# Fitting a helical minibinder to taurine dioxygenase

A surface that mixes oily and charged groups asks two things of a binder. Nonpolar side chains must be covered closely enough to exclude water, while nearby charges must either find partners or stay solvated. This site on taurine dioxygenase from Balneolaceae poses both problems: a largely helical patch of methionine, leucine, proline and aromatic residues is bordered by acidic groups in one region and basic groups in another.

Target sequence: MENKENLVDVQLIRDMLYDDDGYVKEFSNASIQSFGEFKQHFKESLLAREMDELRRAGHKIKPVAMMLKLDPVIEMYDTSKTYLEENRSTEELADLADDMETYCDTVIAEFQELV

Starting binder, 94 residues: LARLRRKREEFLADLREKGEALARREGATEADLDELFKAAFFAFVKVNRDAEDEEEDADLTGDELAEDMIEVFQEFARRTHELRQEARRILRAQ

Structure prediction before any mutation:
Amino acid sequence: MENKENLVDVQLIRDMLYDDDGYVKEFSNASIQSFGEFKQHFKESLLAREMDELRRAGHKIKPVAMMLKLDPVIEMYDTSKTYLEENRSTEELADLADDMETYCDTVIAEFQELV
Amino acid sequence: LARLRRKREEFLADLREKGEALARREGATEADLDELFKAAFFAFVKVNRDAEDEEEDADLTGDELAEDMIEVFQEFARRTHELRQEARRILRAQ
């Protein structure tokens, strides 16, 4: 099952972990947990307009998101900060939180195939 | 960041010692080594994630910090791979 248009680049992960199946499995389990925690923390922080918690969530996910080249996570996080600074509507915040959650759910599902 | 790199070196030193000791122990298997190294890898992943929570006021270079943390993680993965291969060689020589 190798011809999918996946967000998670499996070969990148395997190269980084020296083709160690155990490490790939553990990294994948950790990533599932990280993105699951992040999507919830991001949504709650954004809808509550808690900039400090939003930054904490973003800073925590940024290394793994950057390592995996998941640019949309970084872009939506940056946008969320701008939205709070501009005092955008709650509807706009909710739409962004939904987009992030959908993206993270797709990433998580792809990692679940590696466990 | 200097603290995270120190923790990495501490982890690697401890892992080298434990890996070699296990590899020389009578009755040890490659599965025993794999479990040791898997547990160490998971533990360092947690330490690395917790370090991300420490950058609060002085770090105006969020992308640079993230890149450095990626390097720390990748170097840890490379060096644990080397240590695991060495421990396996010791085990197989027993």

All structures and effects on binding described here are computed, so they are plausible estimates and not measurements. The designs form a ranked series of variants, each compared with its parent, the best design up to that point. Edits always refer to the binder.

## The basic rim and the neighboring nonpolar patch

D63A makes predicted affinity fall steeply. In the starting design, Asp63 on binder helix 3 forms a salt bridge with target Lys62. Alanine suits a helix but has no charge to offer the lysine, and the variant cannot be placed on the target with confidence. The ion pair probably helps to position the helix, although there is no reliable structure to show what happens without it.

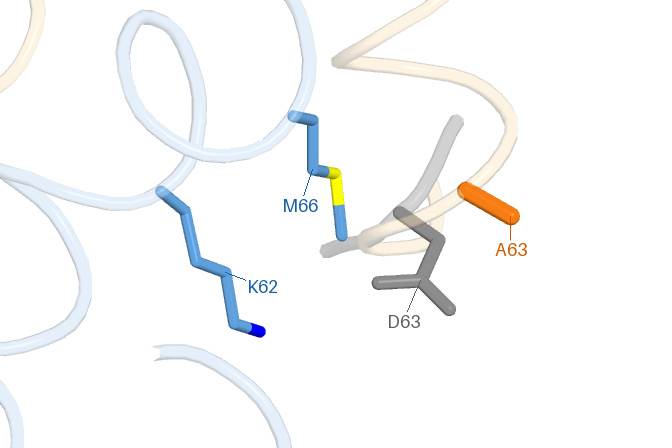
D63A is shown near target Lys62 and Met66, with the old side chain in gray, the new one in orange and target residues in blue. Dashes in these pictures mark polar contacts in a single prediction; the text follows the consensus of the predictions, so the two can differ.

With E52D, computed binding stays about level. Binder residue 52 lies in the loop between helices 2 and 3 and rests against target Lys60 as either glutamate or aspartate. The shorter side chain keeps the negative charge, which may be all that matters here. Elsewhere, binder Arg49 loses its hydrogen bond to target Ser34 at no evident cost. The edit is not kept.

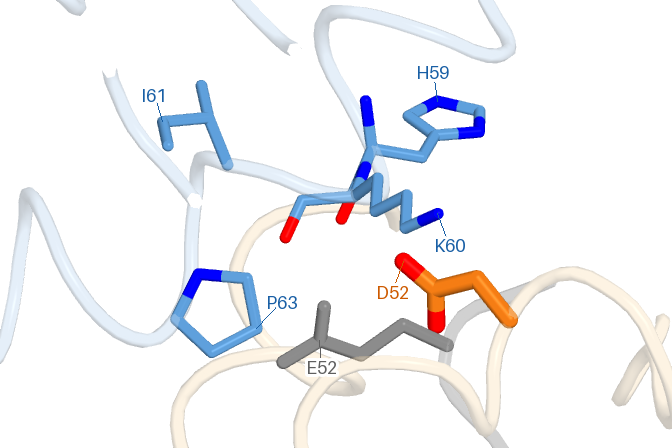
E52D is shown beside target His59, Lys60, Ile61 and Pro63.

F41A leaves the modelled interaction far weaker. Phe41, on binder helix 2, lies against target Leu17 and Tyr23, where its ring can cover both aliphatic and aromatic surface. With only a methyl group in its place, no dependable binding arrangement emerges. The likely cause is a gap in the nonpolar packing.

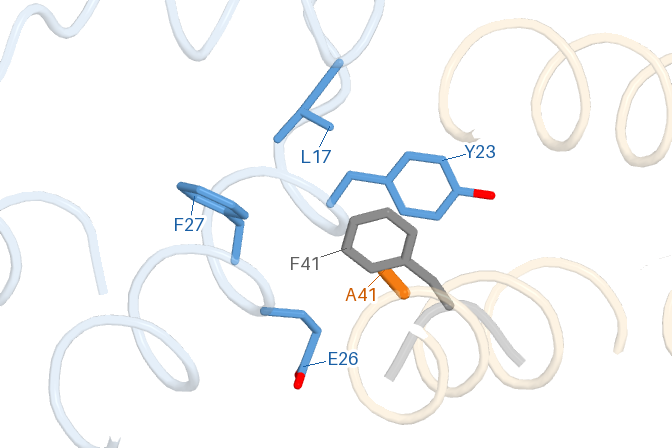
F41A is shown with target Leu17, Tyr23, Glu26 and Phe27.

G62E makes predicted affinity rise, and this design becomes the parent. Gly62 on binder helix 3 only grazes target Lys62. Glutamate reaches into the target's basic rim, forming salt bridges with Arg55, Lys62 and Lys81, and it both packs against and hydrogen-bonds to target His59 and Tyr77. A carboxylate is well matched to this cluster of positive charges and hydrogen-bond donors. Replacing a flexible glycine may also steady the helix.

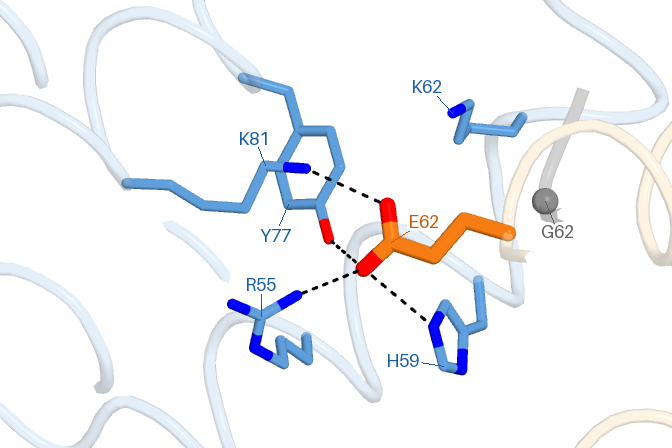
G62E is shown among target Arg55, His59, Lys62, Tyr77 and Lys81.

## The methionine-rich center and its surroundings

With F73I, computed binding goes down sharply. Phe73 on binder helix 3 sits among target Met16, Leu17, Phe27 and Met67, whose flexible methionines can mold around a flat ring. Isoleucine is also hydrophobic, but it is shorter and branches close to the backbone, and the variant has no convincing docked position. Nonpolar character alone appears insufficient here.

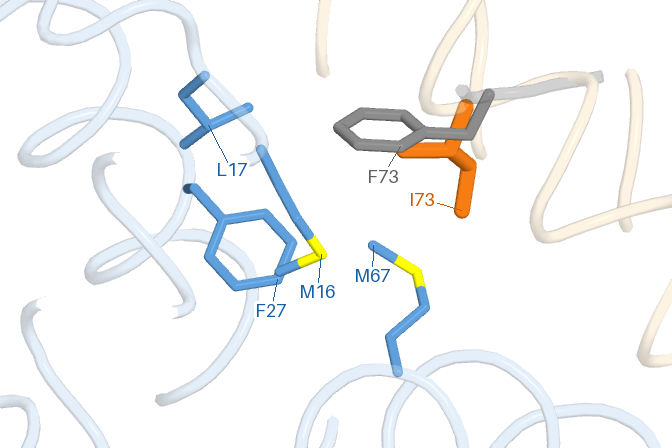
F73I is shown with target Met16, Leu17, Phe27 and Met67.

F73V also brings a large fall in predicted affinity. Valine has even less reach toward the target residues that surround the parent's ring, and the binder's placement is again uncertain. Together the two substitutions suggest a need for the volume and shape of phenylalanine, which stays in the parent.

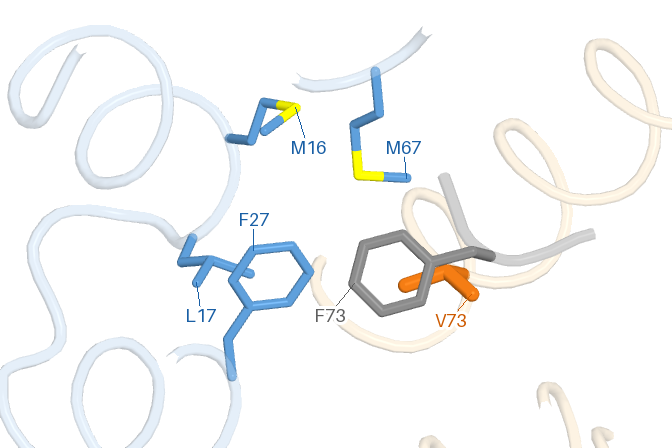
F73V is shown against target Met16, Leu17, Phe27 and Met67.

E52D, now made in the parent carrying Glu62, leaves the modelled interaction essentially unchanged. Here the binder's loop glutamate only brushes target Lys60 and Pro63, and aspartate makes similarly faint contact with target His59 and Lys60. With so little engagement, one methylene group seems to matter little. The parent keeps Glu52.

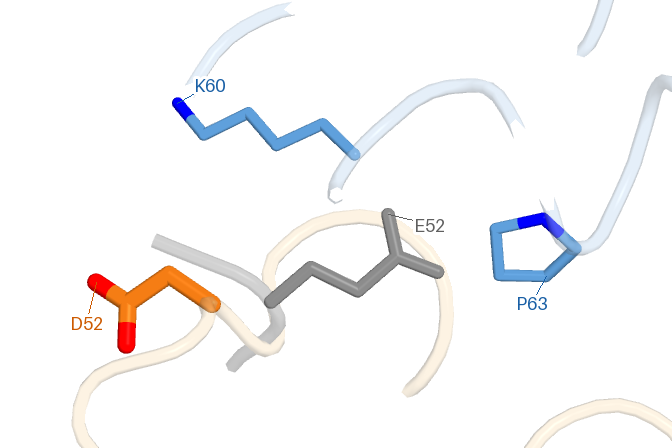
E52D is shown near target Lys60 and Pro63.

E62K sends computed binding far down. The parent's glutamate pairs with target Arg55, Lys62 and Lys81, so lysine would bring a positive charge into an already positive cluster. No trustworthy complex is obtained, and repulsion remains an inference. It does fit the order at this binder position, where glutamate ranks above glycine and lysine fares worst.

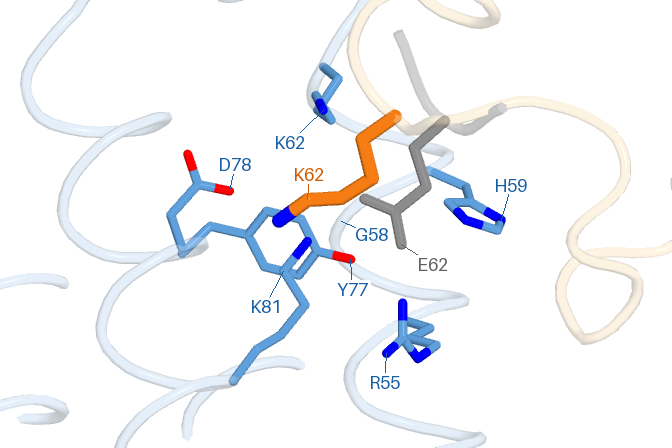
E62K is laid onto the parent's pose, with target Arg55, His59, Lys62, Tyr77 and Lys81 among the residues drawn.

After D14R, predicted affinity holds steady. Position 14 is on binder helix 1, and neither aspartate nor arginine makes lasting contact with the target, which probably explains why this charge reversal is tolerated. Some contacts shift elsewhere: binder Glu67 meets target Met66, while the salt bridges from binder Asp53 to target Lys60 and from binder Glu62 to target Arg55 disappear. These shifts have no clear net effect, and the parent is retained.

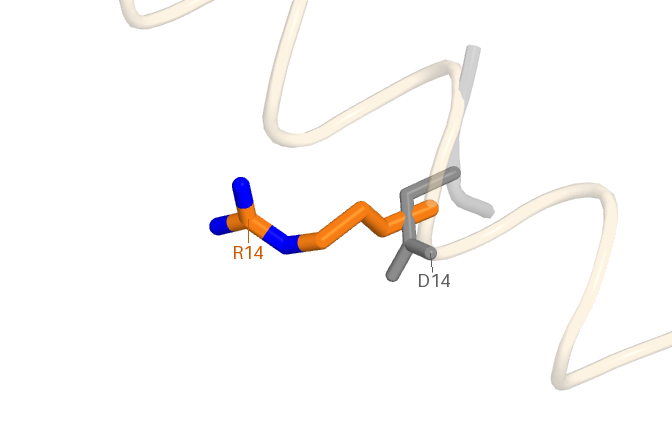
D14R is shown with no target residue close enough to be drawn.

With I70E, the modelled interaction gets much weaker. Ile70 lies about one turn from Phe73 on binder helix 3 and covers target Pro63, Met66 and Met67. A glutamate there would have to shed water against side chains that cannot compensate its charge. That penalty plausibly explains why the variant finds no well-defined position on the target.

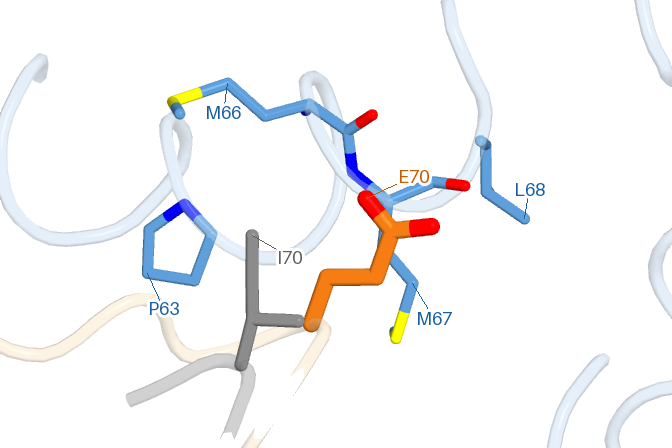
I70E is laid onto the parent's pose beside target Pro63, Met66, Met67 and Leu68.

## Around target Tyr23 and the acidic rim

F37V lowers predicted affinity. Phe37 on binder helix 2 has only a glancing contact with target Tyr23, and valine has no persistent target contact. The changes extend further: binder Phe41 loses its packing with target Leu17, and binder Arg49 parts from target Gln33 and Glu37, although binder Phe76 gains contact with target Tyr23. The ring at position 37 may therefore help to seat helix 2 despite touching little of the target itself.

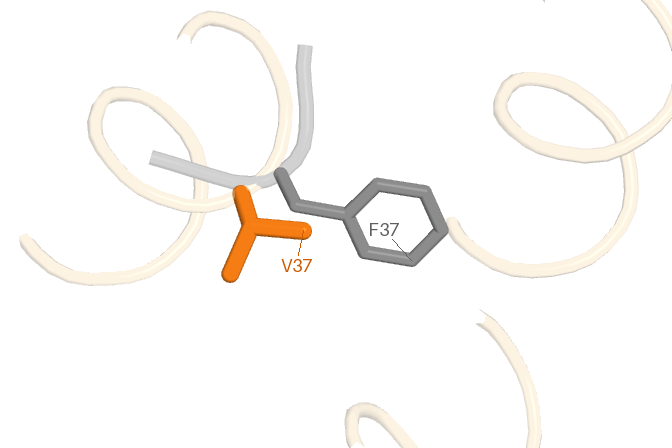
F37V is shown with the old binder laid onto the new pose and no target residue near enough to draw.

R49A leaves computed binding about where it was. In the parent, Arg49 on binder helix 2 lies against target Gln33, hydrogen-bonds to it and forms a salt bridge with target Glu37. Alanine gives these up and merely skims target Ser34 and Lys60. The lost contacts do not explain the neutral outcome, though polar pairs at a rim often repay little more than the cost of desolvating and ordering them. Arg49 stays in the parent.

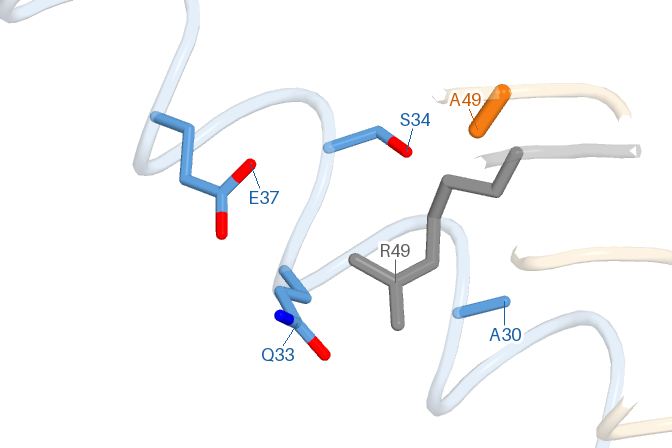
R49A is shown with target Ala30, Gln33, Ser34 and Glu37.

With R84K, predicted affinity rises greatly, and the edit is carried forward. Both arginine and lysine at this position on binder helix 3 form a salt bridge with target Asp20, so the contacts do not account for the size of the gain. Lysine's compact charged tip may fit the local geometry better than arginine's broad guanidinium group, but that is conjecture.

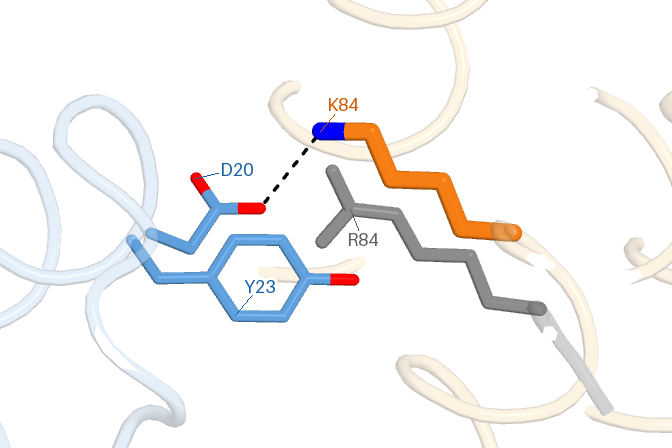
R84K is shown beside target Asp20 and Tyr23.

T80Y makes the modelled interaction far weaker. Thr80 on binder helix 3 hydrogen-bonds to target Tyr23, whereas the incoming tyrosine packs against that residue without the bond. Binder Lys38 also loses contact with target Gly22, and binder Arg49 loses its hydrogen bond to target Gln33. Since these changes are on another helix, the bulky ring may be disturbing how the binder sits as a whole. Threonine is retained.

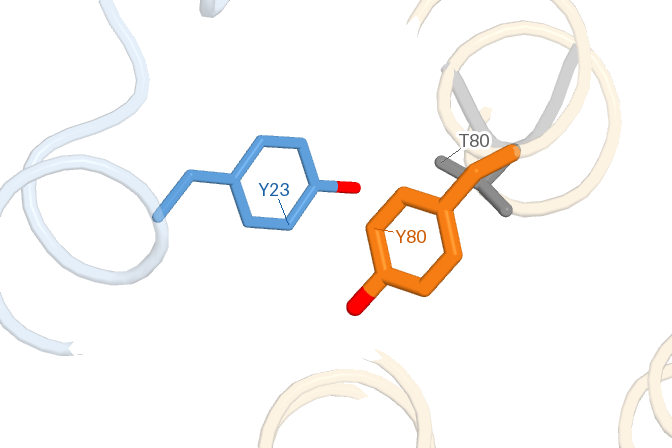
T80Y is shown next to target Tyr23.

## The binder's loop and the face of helix 2

E52D, made in the parent carrying Glu62 and Lys84, has no appreciable effect on predicted affinity. Either acidic side chain leans on target Lys60. The agreement across different parents suggests that this loop position is indifferent to the small difference in length, and glutamate remains.

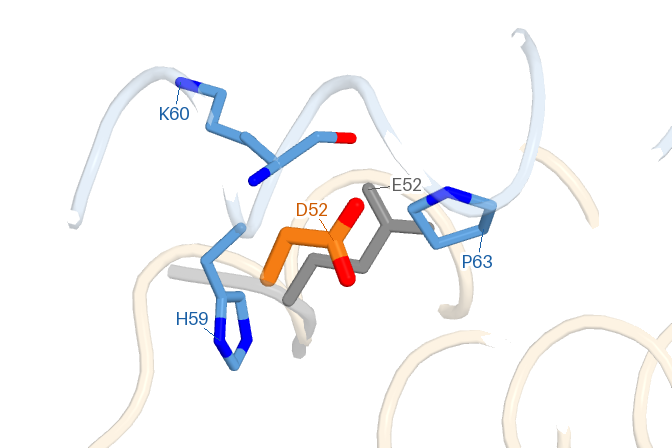
E52D is shown alongside target His59, Lys60 and Pro63.

With F42G, computed binding goes up markedly, giving a new parent. Phe42 on binder helix 2 presses against target Glu26, while glycine hardly reaches it. Binder Phe37 now settles against target Tyr23, and binder Thr80 loses its hydrogen bond to that tyrosine, so this bond appears dispensable. A large nonpolar ring is a poor neighbor for a carboxylate. Removing it may relieve crowding or leave target Glu26 better hydrated, enough to outweigh glycine's usual cost in a helix.

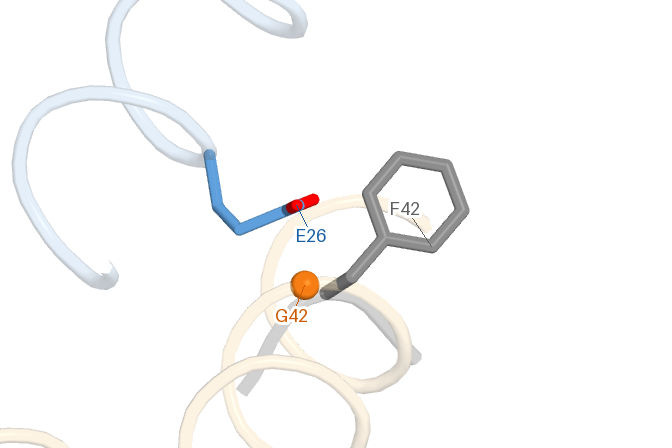
F42G is shown beside target Glu26.

G42T makes predicted affinity fall. Unlike glycine, threonine packs against target Glu26 and hydrogen-bonds to it. Binder Lys38 gains a salt bridge to the same glutamate but loses contact with target Gly22, and binder Thr80 recovers its hydrogen bond to target Tyr23. The added polar contacts thus bring no net benefit. Because glycine outranks both threonine and phenylalanine, the simplest reading is that this spot needs room, and Gly42 stays in the binder.

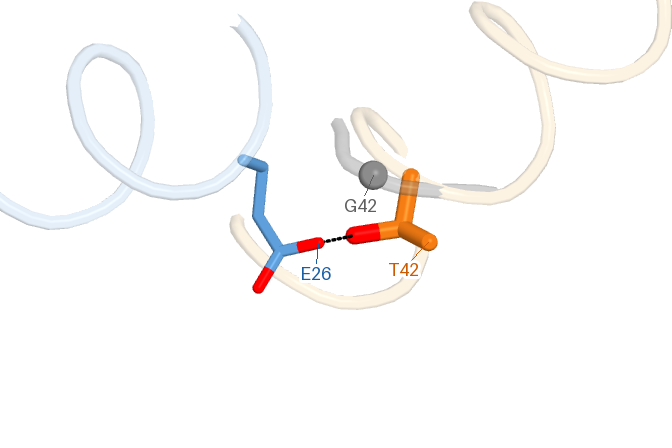
G42T is shown with target Glu26.

After K38R, the modelled interaction is about as strong as before. Lys38 on binder helix 2 lies along target Gly22 and Glu26, and arginine preserves that packing while adding a salt bridge to the glutamate. Competition from water may leave the new ion pair with little net value. The parent keeps its lysine.

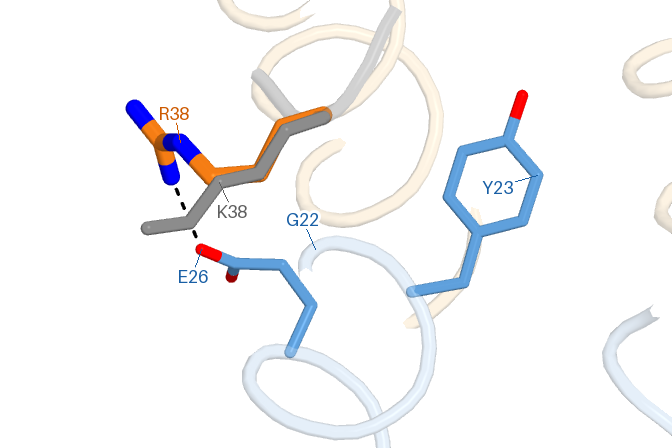
K38R is shown near target Gly22, Tyr23 and Glu26.

N48W makes the modelled interaction stronger, and the edit is kept. Asn48 on binder helix 2 has no consistent contact with the target, whereas tryptophan reaches target Pro63 and Val64. Its broad indole ring probably extends the nonpolar contact that binder Ala66, Met69 and Ile70 already make around that proline.

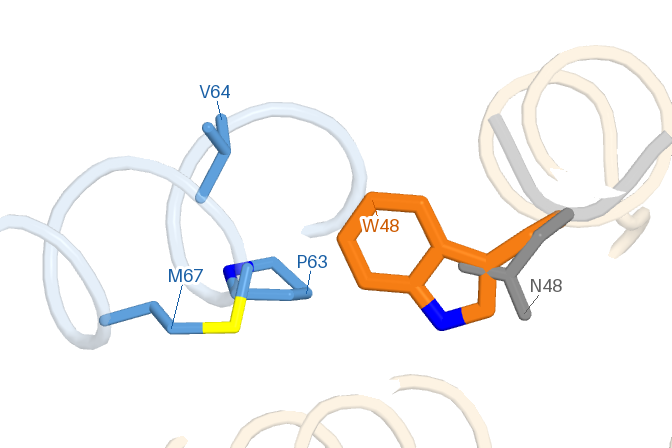
N48W is shown with target Pro63, Val64 and Met67.

## The interface as a whole

The best design overall is F42G+N48W+G62E+R84K. Its predicted affinity is far above that of the starting design, and its interface is modelled with confidence.

Final binder: LARLRRKREEFLADLREKGEALARREGATEADLDELFKAAFGAFVKVWRDAEDEEEDADLTEDELAEDMIEVFQEFARRTHELKQEARRILRAQ

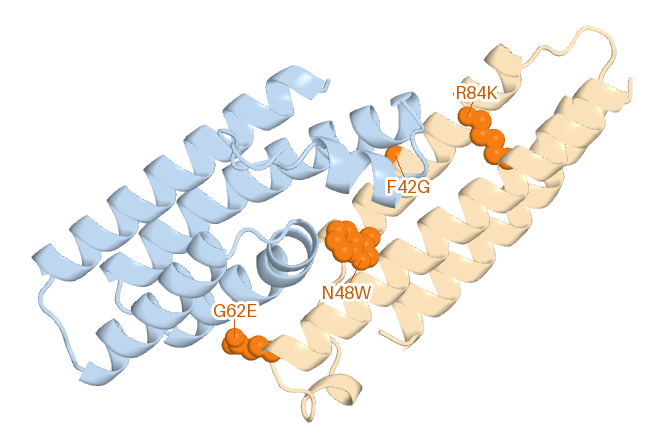
The whole final complex is shown with the target in pale blue, the binder in pale orange and the side chains that differ from the start as orange spheres.

The predictions favor a well-filled hydrophobic center. Binder Phe73 supplies a ring for target Met16, Leu17, Phe27 and Met67, while binder Phe41 covers target Leu17 and Tyr23, apparently helped by binder Phe37. Binder Ile70 and Trp48 provide substantial nonpolar side chains around target Pro63.

At the edges, the predictions favor particular charge pairs: binder Glu62 and Asp63 facing the basic cluster around target Lys62, and lysine in preference to arginine at binder position 84, opposite target Asp20. Binder position 42 does best as glycine, leaving space beside target Glu26. The substitutions tried at binder positions 14, 38, 49 and 52 make little difference, even when a salt bridge comes or goes.

The changes to avoid are those that lower computed binding: shrinking the binder's rings at 37, 41 or 73, placing an acid at 70, removing or reversing the negative charge at 62 and 63, and adding bulk at 42 or 80.